Client: The target is a metalloregulator ArsR/SmtB family transcription factor from Cytophagaceae, possibly just one domain of it.

Target sequence: MEDEKRVERAAYVLKAVAHPLRIKIIQMLDEHRELNVSTIYKNLNAEQSLISHHLINMRDKGILDIRRSGKNIYYFLVDNAMSEVITCIYKSKVLS

Starting minibinder: SRREELARKLREILRRAFESIAEAGFALERETDDDDEYDERYERAADERAEDFKRALRELLAAQ

In silico complex, binder last:
Amino acid sequence: MEDEKRVERAAYVLKAVAHPLRIKIIQMLDEHRELNVSTIYKNLNAEQSLISHHLINMRDKGILDIRRSGKNIYYFLVDNAMSEVITCIYKSKVLS
Amino acid sequence: SRREELARKLREILRRAFESIAEAGFALERETDDDDEYDERYERAADERAEDFKRALRELLAAQ
């Protein structure tokens, strides 16, 4: 039962992050703890609307959440299990 | 050790699943220009690959 819950969670996370751009976003958030949308899309040289789409989708799935500080909105990773998944995927040759 | 071998097998299962889903996404990008069609087909492909991933992981755990 506990193993089955872990299997289901791992699959859920895998489905949510198995996009090259999403992995890059997650790597940035893992490294920098939290970032606003502007920093993310500028660093990845991507359109703001595209980055916002991925961020909103991942937040809706519970991978990311937001924290407000004044007028600024910062995204951060919700679950420490993301670090383990990121490590496995980061070492994958598909992304390198 | 047994734990190191299990960790290696888990990482390989994860890597294969990620690559399978990513390849499906790239293939769909080449096949369709419609964003709504792409999103729908991608979600189905990802769900299917995730079922394969879950099966492989359950089999690994059962072999322990």

Consultant: All structures and effects on binding here are computational predictions, not measurements.

Client: What does E19R+F53K do to the binder?

Consultant: It is predicted to weaken binding sharply, with no reliable pose. Binder Glu19 only grazes target Lys93, but Phe53 rests on the target's Ala10, Ala11 and Leu14. A charged lysine probably suits that nonpolar patch poorly, though Arg19 may contribute too.

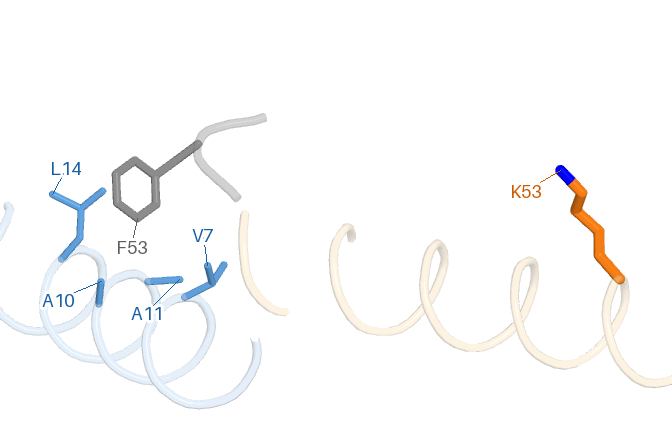
F53K laid onto the earlier pose near target Ala10, Ala11 and Leu14, with the old side chain gray, the new one orange and target residues blue. Dashes in these pictures mark polar contacts in a single prediction; some don't hold up in repeat predictions, and the text doesn't count them.

Client: And R11V+K54V?

Consultant: This pair is predicted to diminish binding greatly, leaving the placement uncertain. In the starting design, Arg11 touches target Cys88, while Lys54 lies against target Val7 and Ala11 and forms a salt bridge with Glu8. Valine has neither their reach nor their charge.

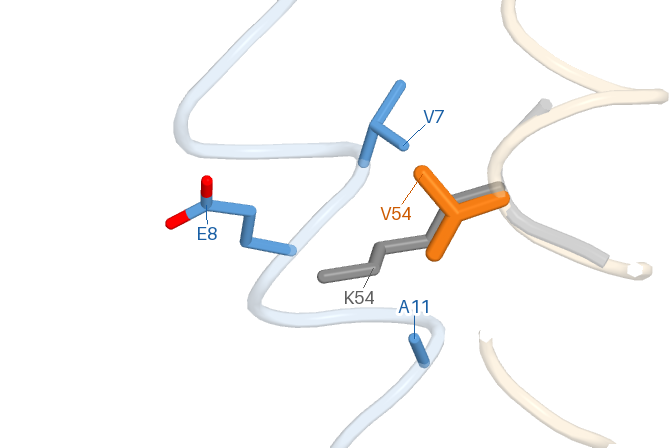
K54V beside target Val7, Glu8 and Ala11.

Client: How about E29A+Y42F?

Consultant: That variant is predicted to strengthen binding and becomes the current lead. Binder position 29 has no stable target contact either way. Phe42 gives up tyrosine's hydrogen bond to the target's Ala18 backbone, keeps His19 and adds Pro20. Binder Phe18 also gains target Cys88, although Glu43 loses its salt bridge to target Lys61. Better packing may outweigh the lost polar contacts, but neither mutation is isolated.

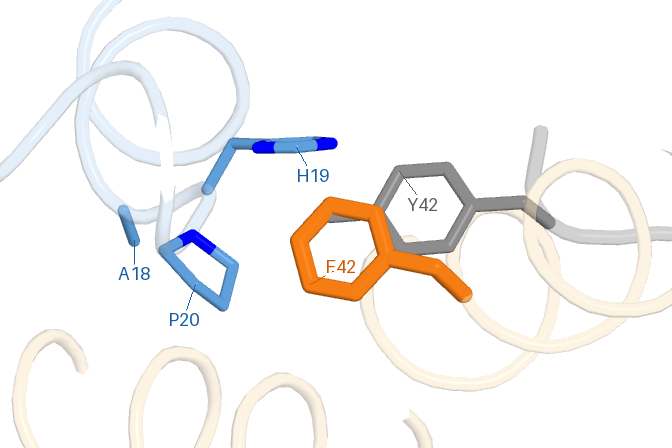
Y42F with target Ala18, His19 and Pro20.

Client: What happens with L14F+E19P?

Consultant: It is predicted to weaken binding severely. Binder Phe14 keeps target Cys88 but trades Glu84 for Leu14 and Val85, and position 19 moves from target Ser92 to Val94. Despite some new contacts elsewhere, Phe42 loses target His19 and Pro20. A proline within the first helix, or the bulkier ring, may shift the fit.

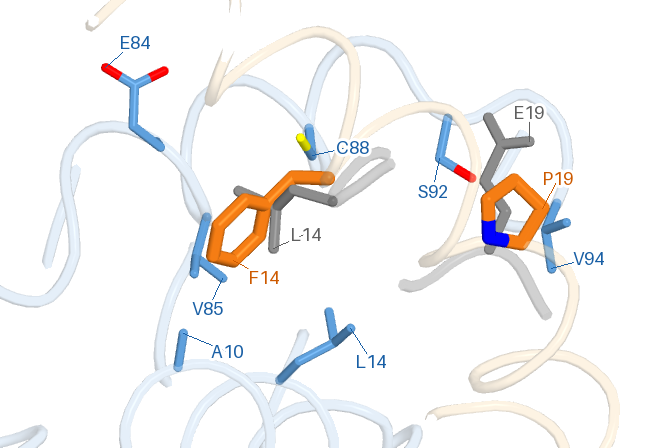
L14F+E19P among target Leu14, Glu84, Val85, Cys88, Ser92 and Val94.

Client: What about F53A+R58I?

Consultant: The pair is predicted to diminish binding drastically, and no trustworthy pose emerges. Alanine cannot cover the patch under Phe53, and isoleucine cannot reproduce Arg58's salt bridges to target Glu4 and Glu8. Either loss could be responsible.

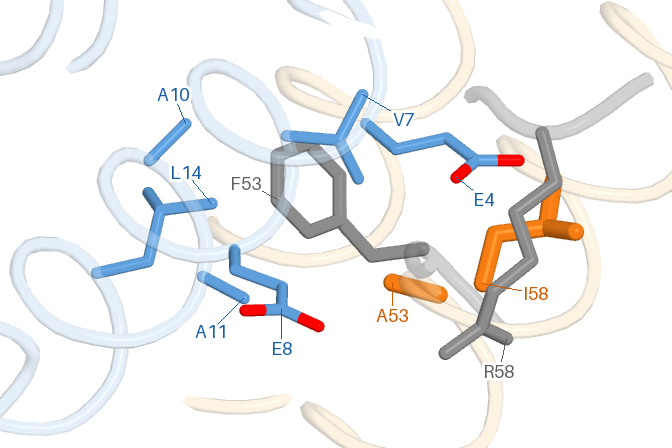
F53A+R58I facing target Glu4, Val7, Glu8, Ala10, Ala11 and Leu14.

Client: And R15E+A17G?

Consultant: This one is predicted to boost binding, so it takes over as the current lead. Binder Glu15 keeps arginine's contact with target Cys88 and adds a salt bridge to Lys91. Nearby, binder Glu19 gains hydrogen bonds to target Ser92 and the Val94 backbone. Position 17 only brushes target Leu14 before and after, making the charge reversal the likelier explanation.

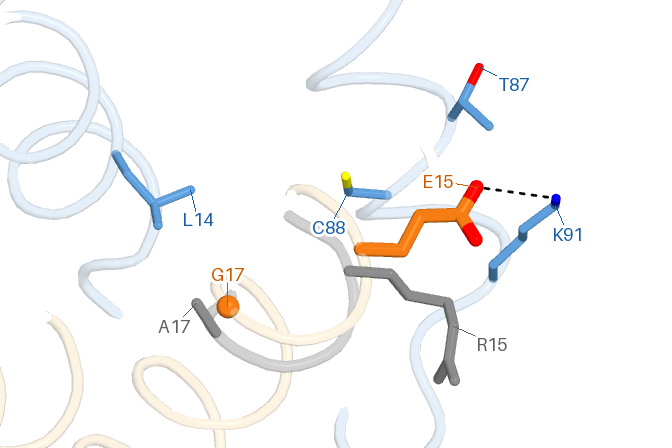
R15E+A17G near target Leu14, Thr87, Cys88 and Lys91.

Client: How does L6F+L61F fare?

Consultant: It is predicted to leave binding about the same, and is not kept. Binder position 6 stays off the interface. Phe61 extends leucine's contact with target Asp3 to Arg6 and Val7, while binder Glu15 loses target Cys88. The wider contact brings no evident net gain.

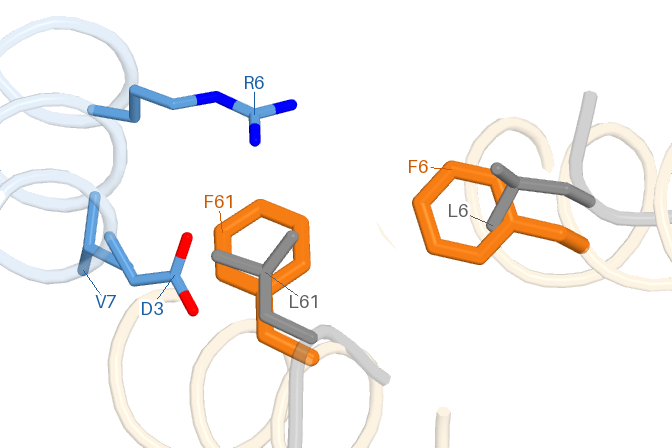
L6F+L61F, with target Asp3, Arg6 and Val7.

Client: And K9R+D52P?

Consultant: Predicted binding is essentially unchanged, so the current lead stays. Neither binder position touches the target consistently, before or after. That may explain the tolerance, although proline usually strains a helix.

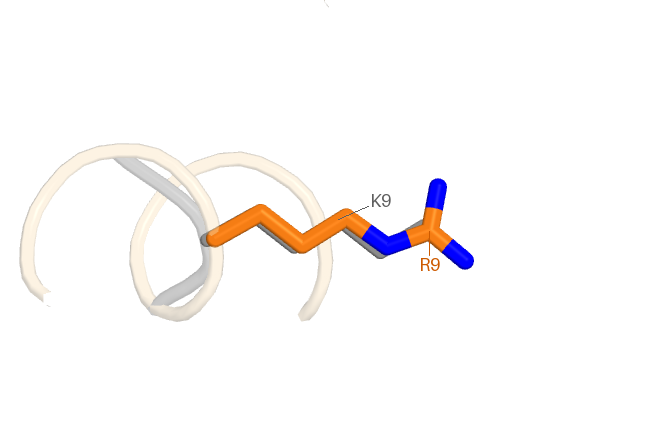
K9R, with no target residue close enough to draw.

Client: What does Y38I+L61F do?

Consultant: Together they are predicted to strengthen binding, and this becomes the current lead. Phe61 touches target Val7 as well as Asp3. Tyr38 only skims target His19 and Pro20, and Ile38 just His19, but its neighbors gain: Asp35 meets target Leu50, Asp39 hydrogen-bonds to His19, and Phe42 reaches Ala18. Since L61F made no clear difference alongside L6F, removing the bulky tyrosine may be what lets this region settle.

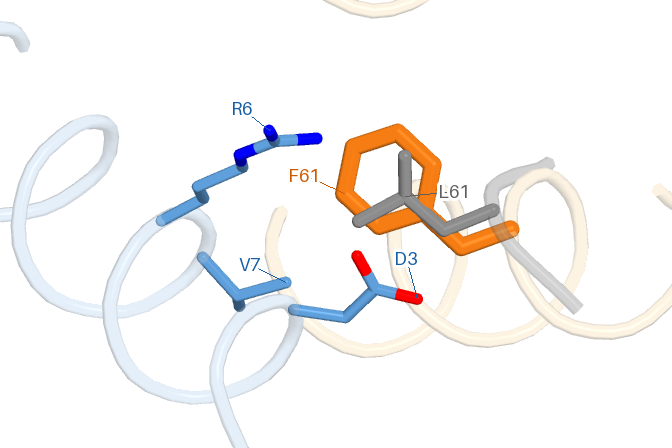
L61F beside target Asp3, Arg6 and Val7.

Client: How about L14A+F18I?

Consultant: That is predicted to diminish binding. Binder Leu14 sits against target Glu84 and Cys88, whereas alanine hardly reaches the target. Phe18 nestles among the target's Leu14, Val17, Ala18, Ile23, Cys88 and Ile89, and isoleucine retains only Leu14 and Cys88. Binder Glu19 also loses its hydrogen bonds. The smaller side chains seem to underfill this hydrophobic site.

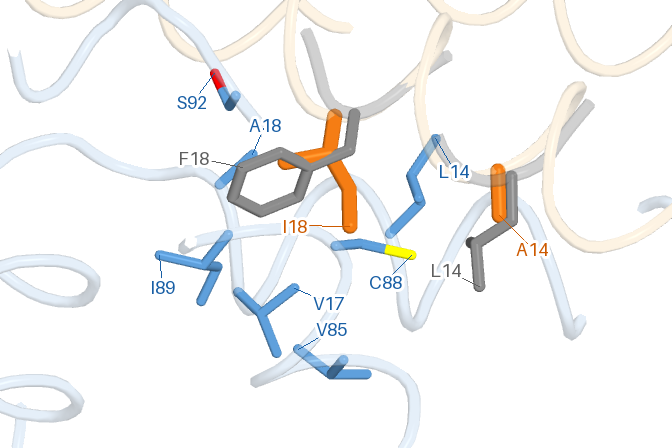
L14A+F18I among target Leu14, Val17, Ala18, Cys88 and Ile89.

Client: And E15K+D47R?

Consultant: These mutations are predicted to weaken binding greatly. The binder loses two salt bridges, Glu15 to target Lys91 and Asp47 to target Lys15. Each replacement puts a positive charge near a target lysine, so repulsion plausibly adds to the cost.

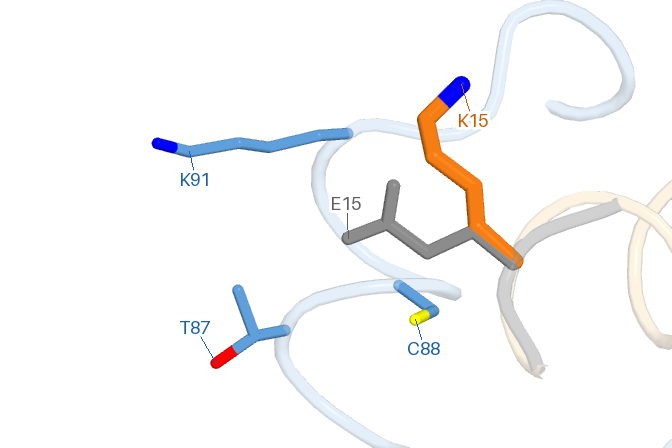
E15K near target Thr87, Cys88 and Lys91.

Client: What about D47N+K54A?

Consultant: It is predicted to diminish binding steeply, with no dependable pose. Asparagine resembles Asp47 in shape but lacks the charge that pairs with target Lys15. Alanine cannot make Lys54's bridge to target Glu8 and offers less surface to Val7 and Ala11.

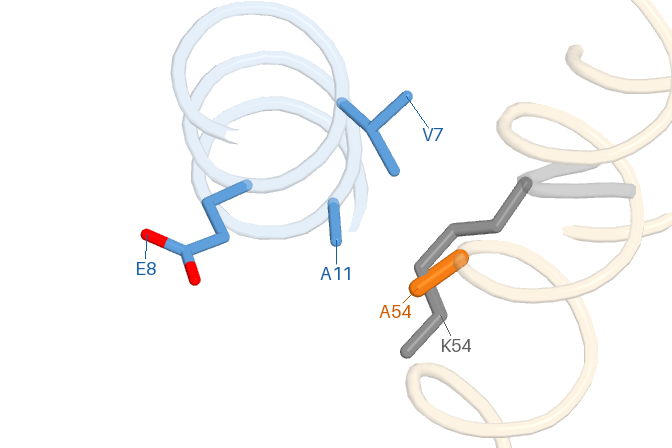
K54A facing target Val7, Glu8 and Ala11.

Client: What comes of E23V+R58E?

Consultant: Here the change is predicted to weaken binding heavily, and the pose is unresolved. Binder Glu23 touches target Val94 in the current lead. The more obvious problem is at position 58, where an acid replaces the arginine that bridges target Glu4 and Glu8, probably turning attraction into repulsion.

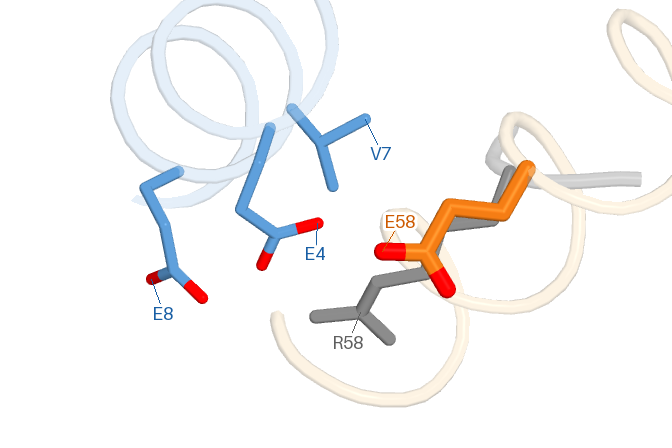
R58E laid onto the earlier pose near target Glu4, Val7 and Glu8.

Client: And E15R+I38P?

Consultant: The variant is predicted to diminish binding. Restoring binder Arg15 removes the bridge to target Lys91, consistent with an acid being preferred there. Pro38 touches target His53 instead of His19, Asp39 loses its hydrogen bond to target His19, and Asp36 replaces Asp35 against target Leu50. Both regions change, so the cost may be shared.

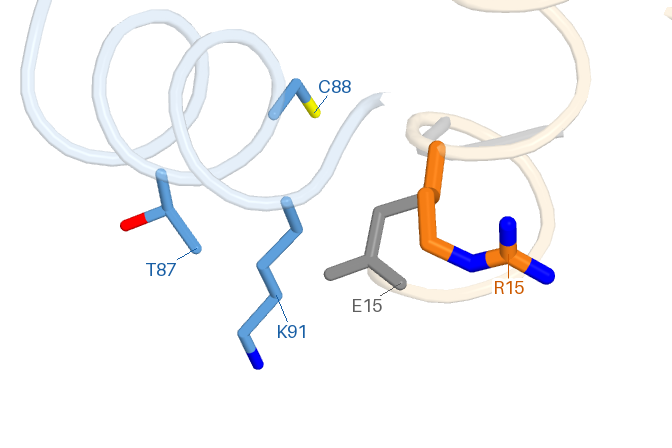
E15R beside target Thr87, Cys88 and Lys91.

Client: How does R11H+I21D fare?

Consultant: It is predicted to weaken binding substantially, with no well-defined placement. Arg11 has only a glancing contact with target Glu84 in the current lead, whereas Ile21 lies on the target's Leu14 and Ala18. Burying an aspartate against those nonpolar residues is the likelier cause.

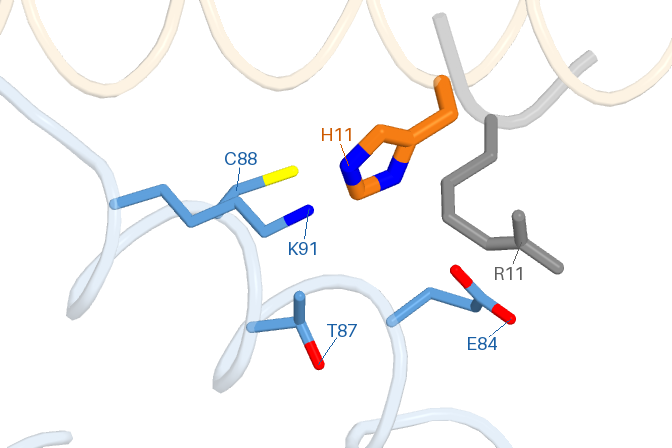
R11H laid onto the earlier pose near target Glu84, Thr87, Cys88 and Lys91.

Client: What about D39Y+K54Q?

Consultant: This combination is predicted to diminish binding sharply, and the pose is again unreliable. A large ring replaces Asp39, the hydrogen-bond partner of target His19. Glutamine retains some of Lys54's length but cannot form a salt bridge with target Glu8, a shortcoming it shares with valine and alanine.

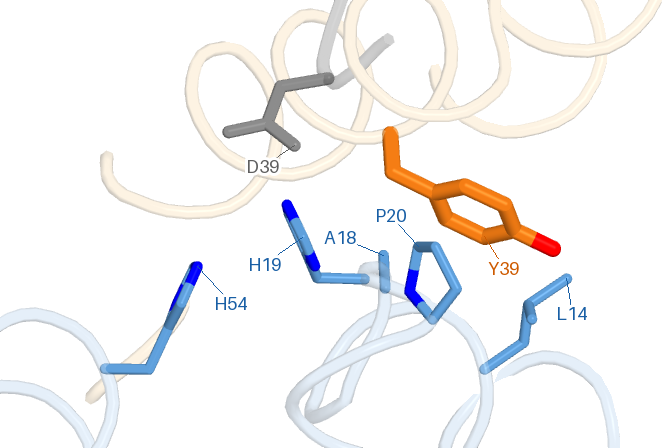
D39Y near target Ala18, His19, Pro20 and His54.

Client: And D39Y+F61A?

Consultant: It is predicted to weaken binding markedly, without a credible pose. Asp39 is again replaced, and alanine removes the ring that covers target Asp3 and Val7. Both variants with Tyr39 fare poorly, suggesting it fits badly near target His19, though each carries another mutation at the interface.

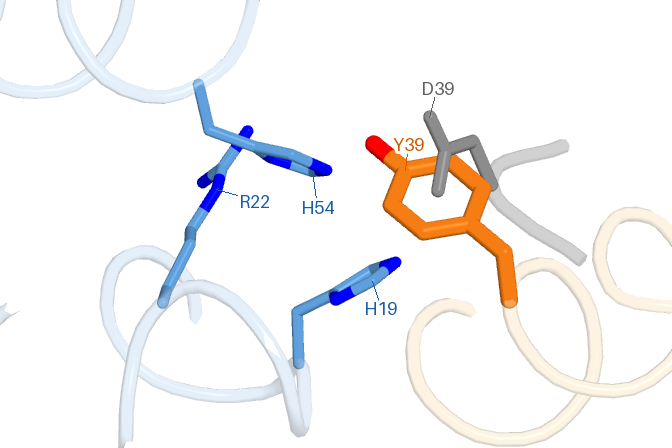
D39Y with target His19, Arg22 and His54.

Client: Which design is best overall?

Consultant: The current lead, carrying R15E+A17G+E29A+Y38I+Y42F+L61F. It is predicted to bind much more strongly than the starting design, with a confidently modelled interface.

Final sequence: SRREELARKLREILERGFESIAEAGFALARETDDDDEIDERFERAADERAEDFKRALRELFAAQ

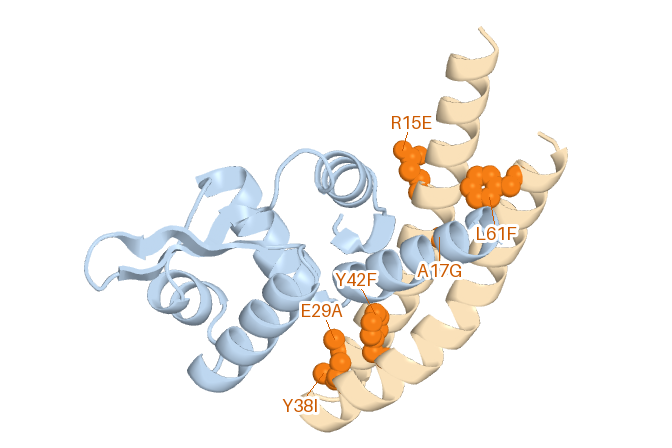
The final complex, with the target pale blue, the binder pale orange and side chains that differ from the start as orange spheres.

Client: What does this target want from a binder?

Consultant: The predictions favor a hydrophobic center flanked by matched charges, though paired mutations make each position's share an inference. In the center, binder Phe18, Ile21 and Phe53 supply large nonpolar side chains around target Leu14, and binder Leu14 covers target Cys88. Phe42 suits the target's Ala18, His19 and Pro20, while Leu57 and Phe61 cover target Val7.

Around that center, they favor acids at binder positions 15 and 47, facing target Lys91 and Lys15, and long basic side chains at 54 and 58, facing target Glu8 and Glu4. Binder Glu19 and Asp39 add hydrogen bonds to target Ser92 and His19, with isoleucine apparently suiting position 38.

They disfavor shrinking or charging the hydrophobic center, neutralizing or reversing the salt-bridging residues, tyrosine at 39, and proline at 19 or 38. Binder positions away from the target, such as 6, 9 and 52, appear more forgiving.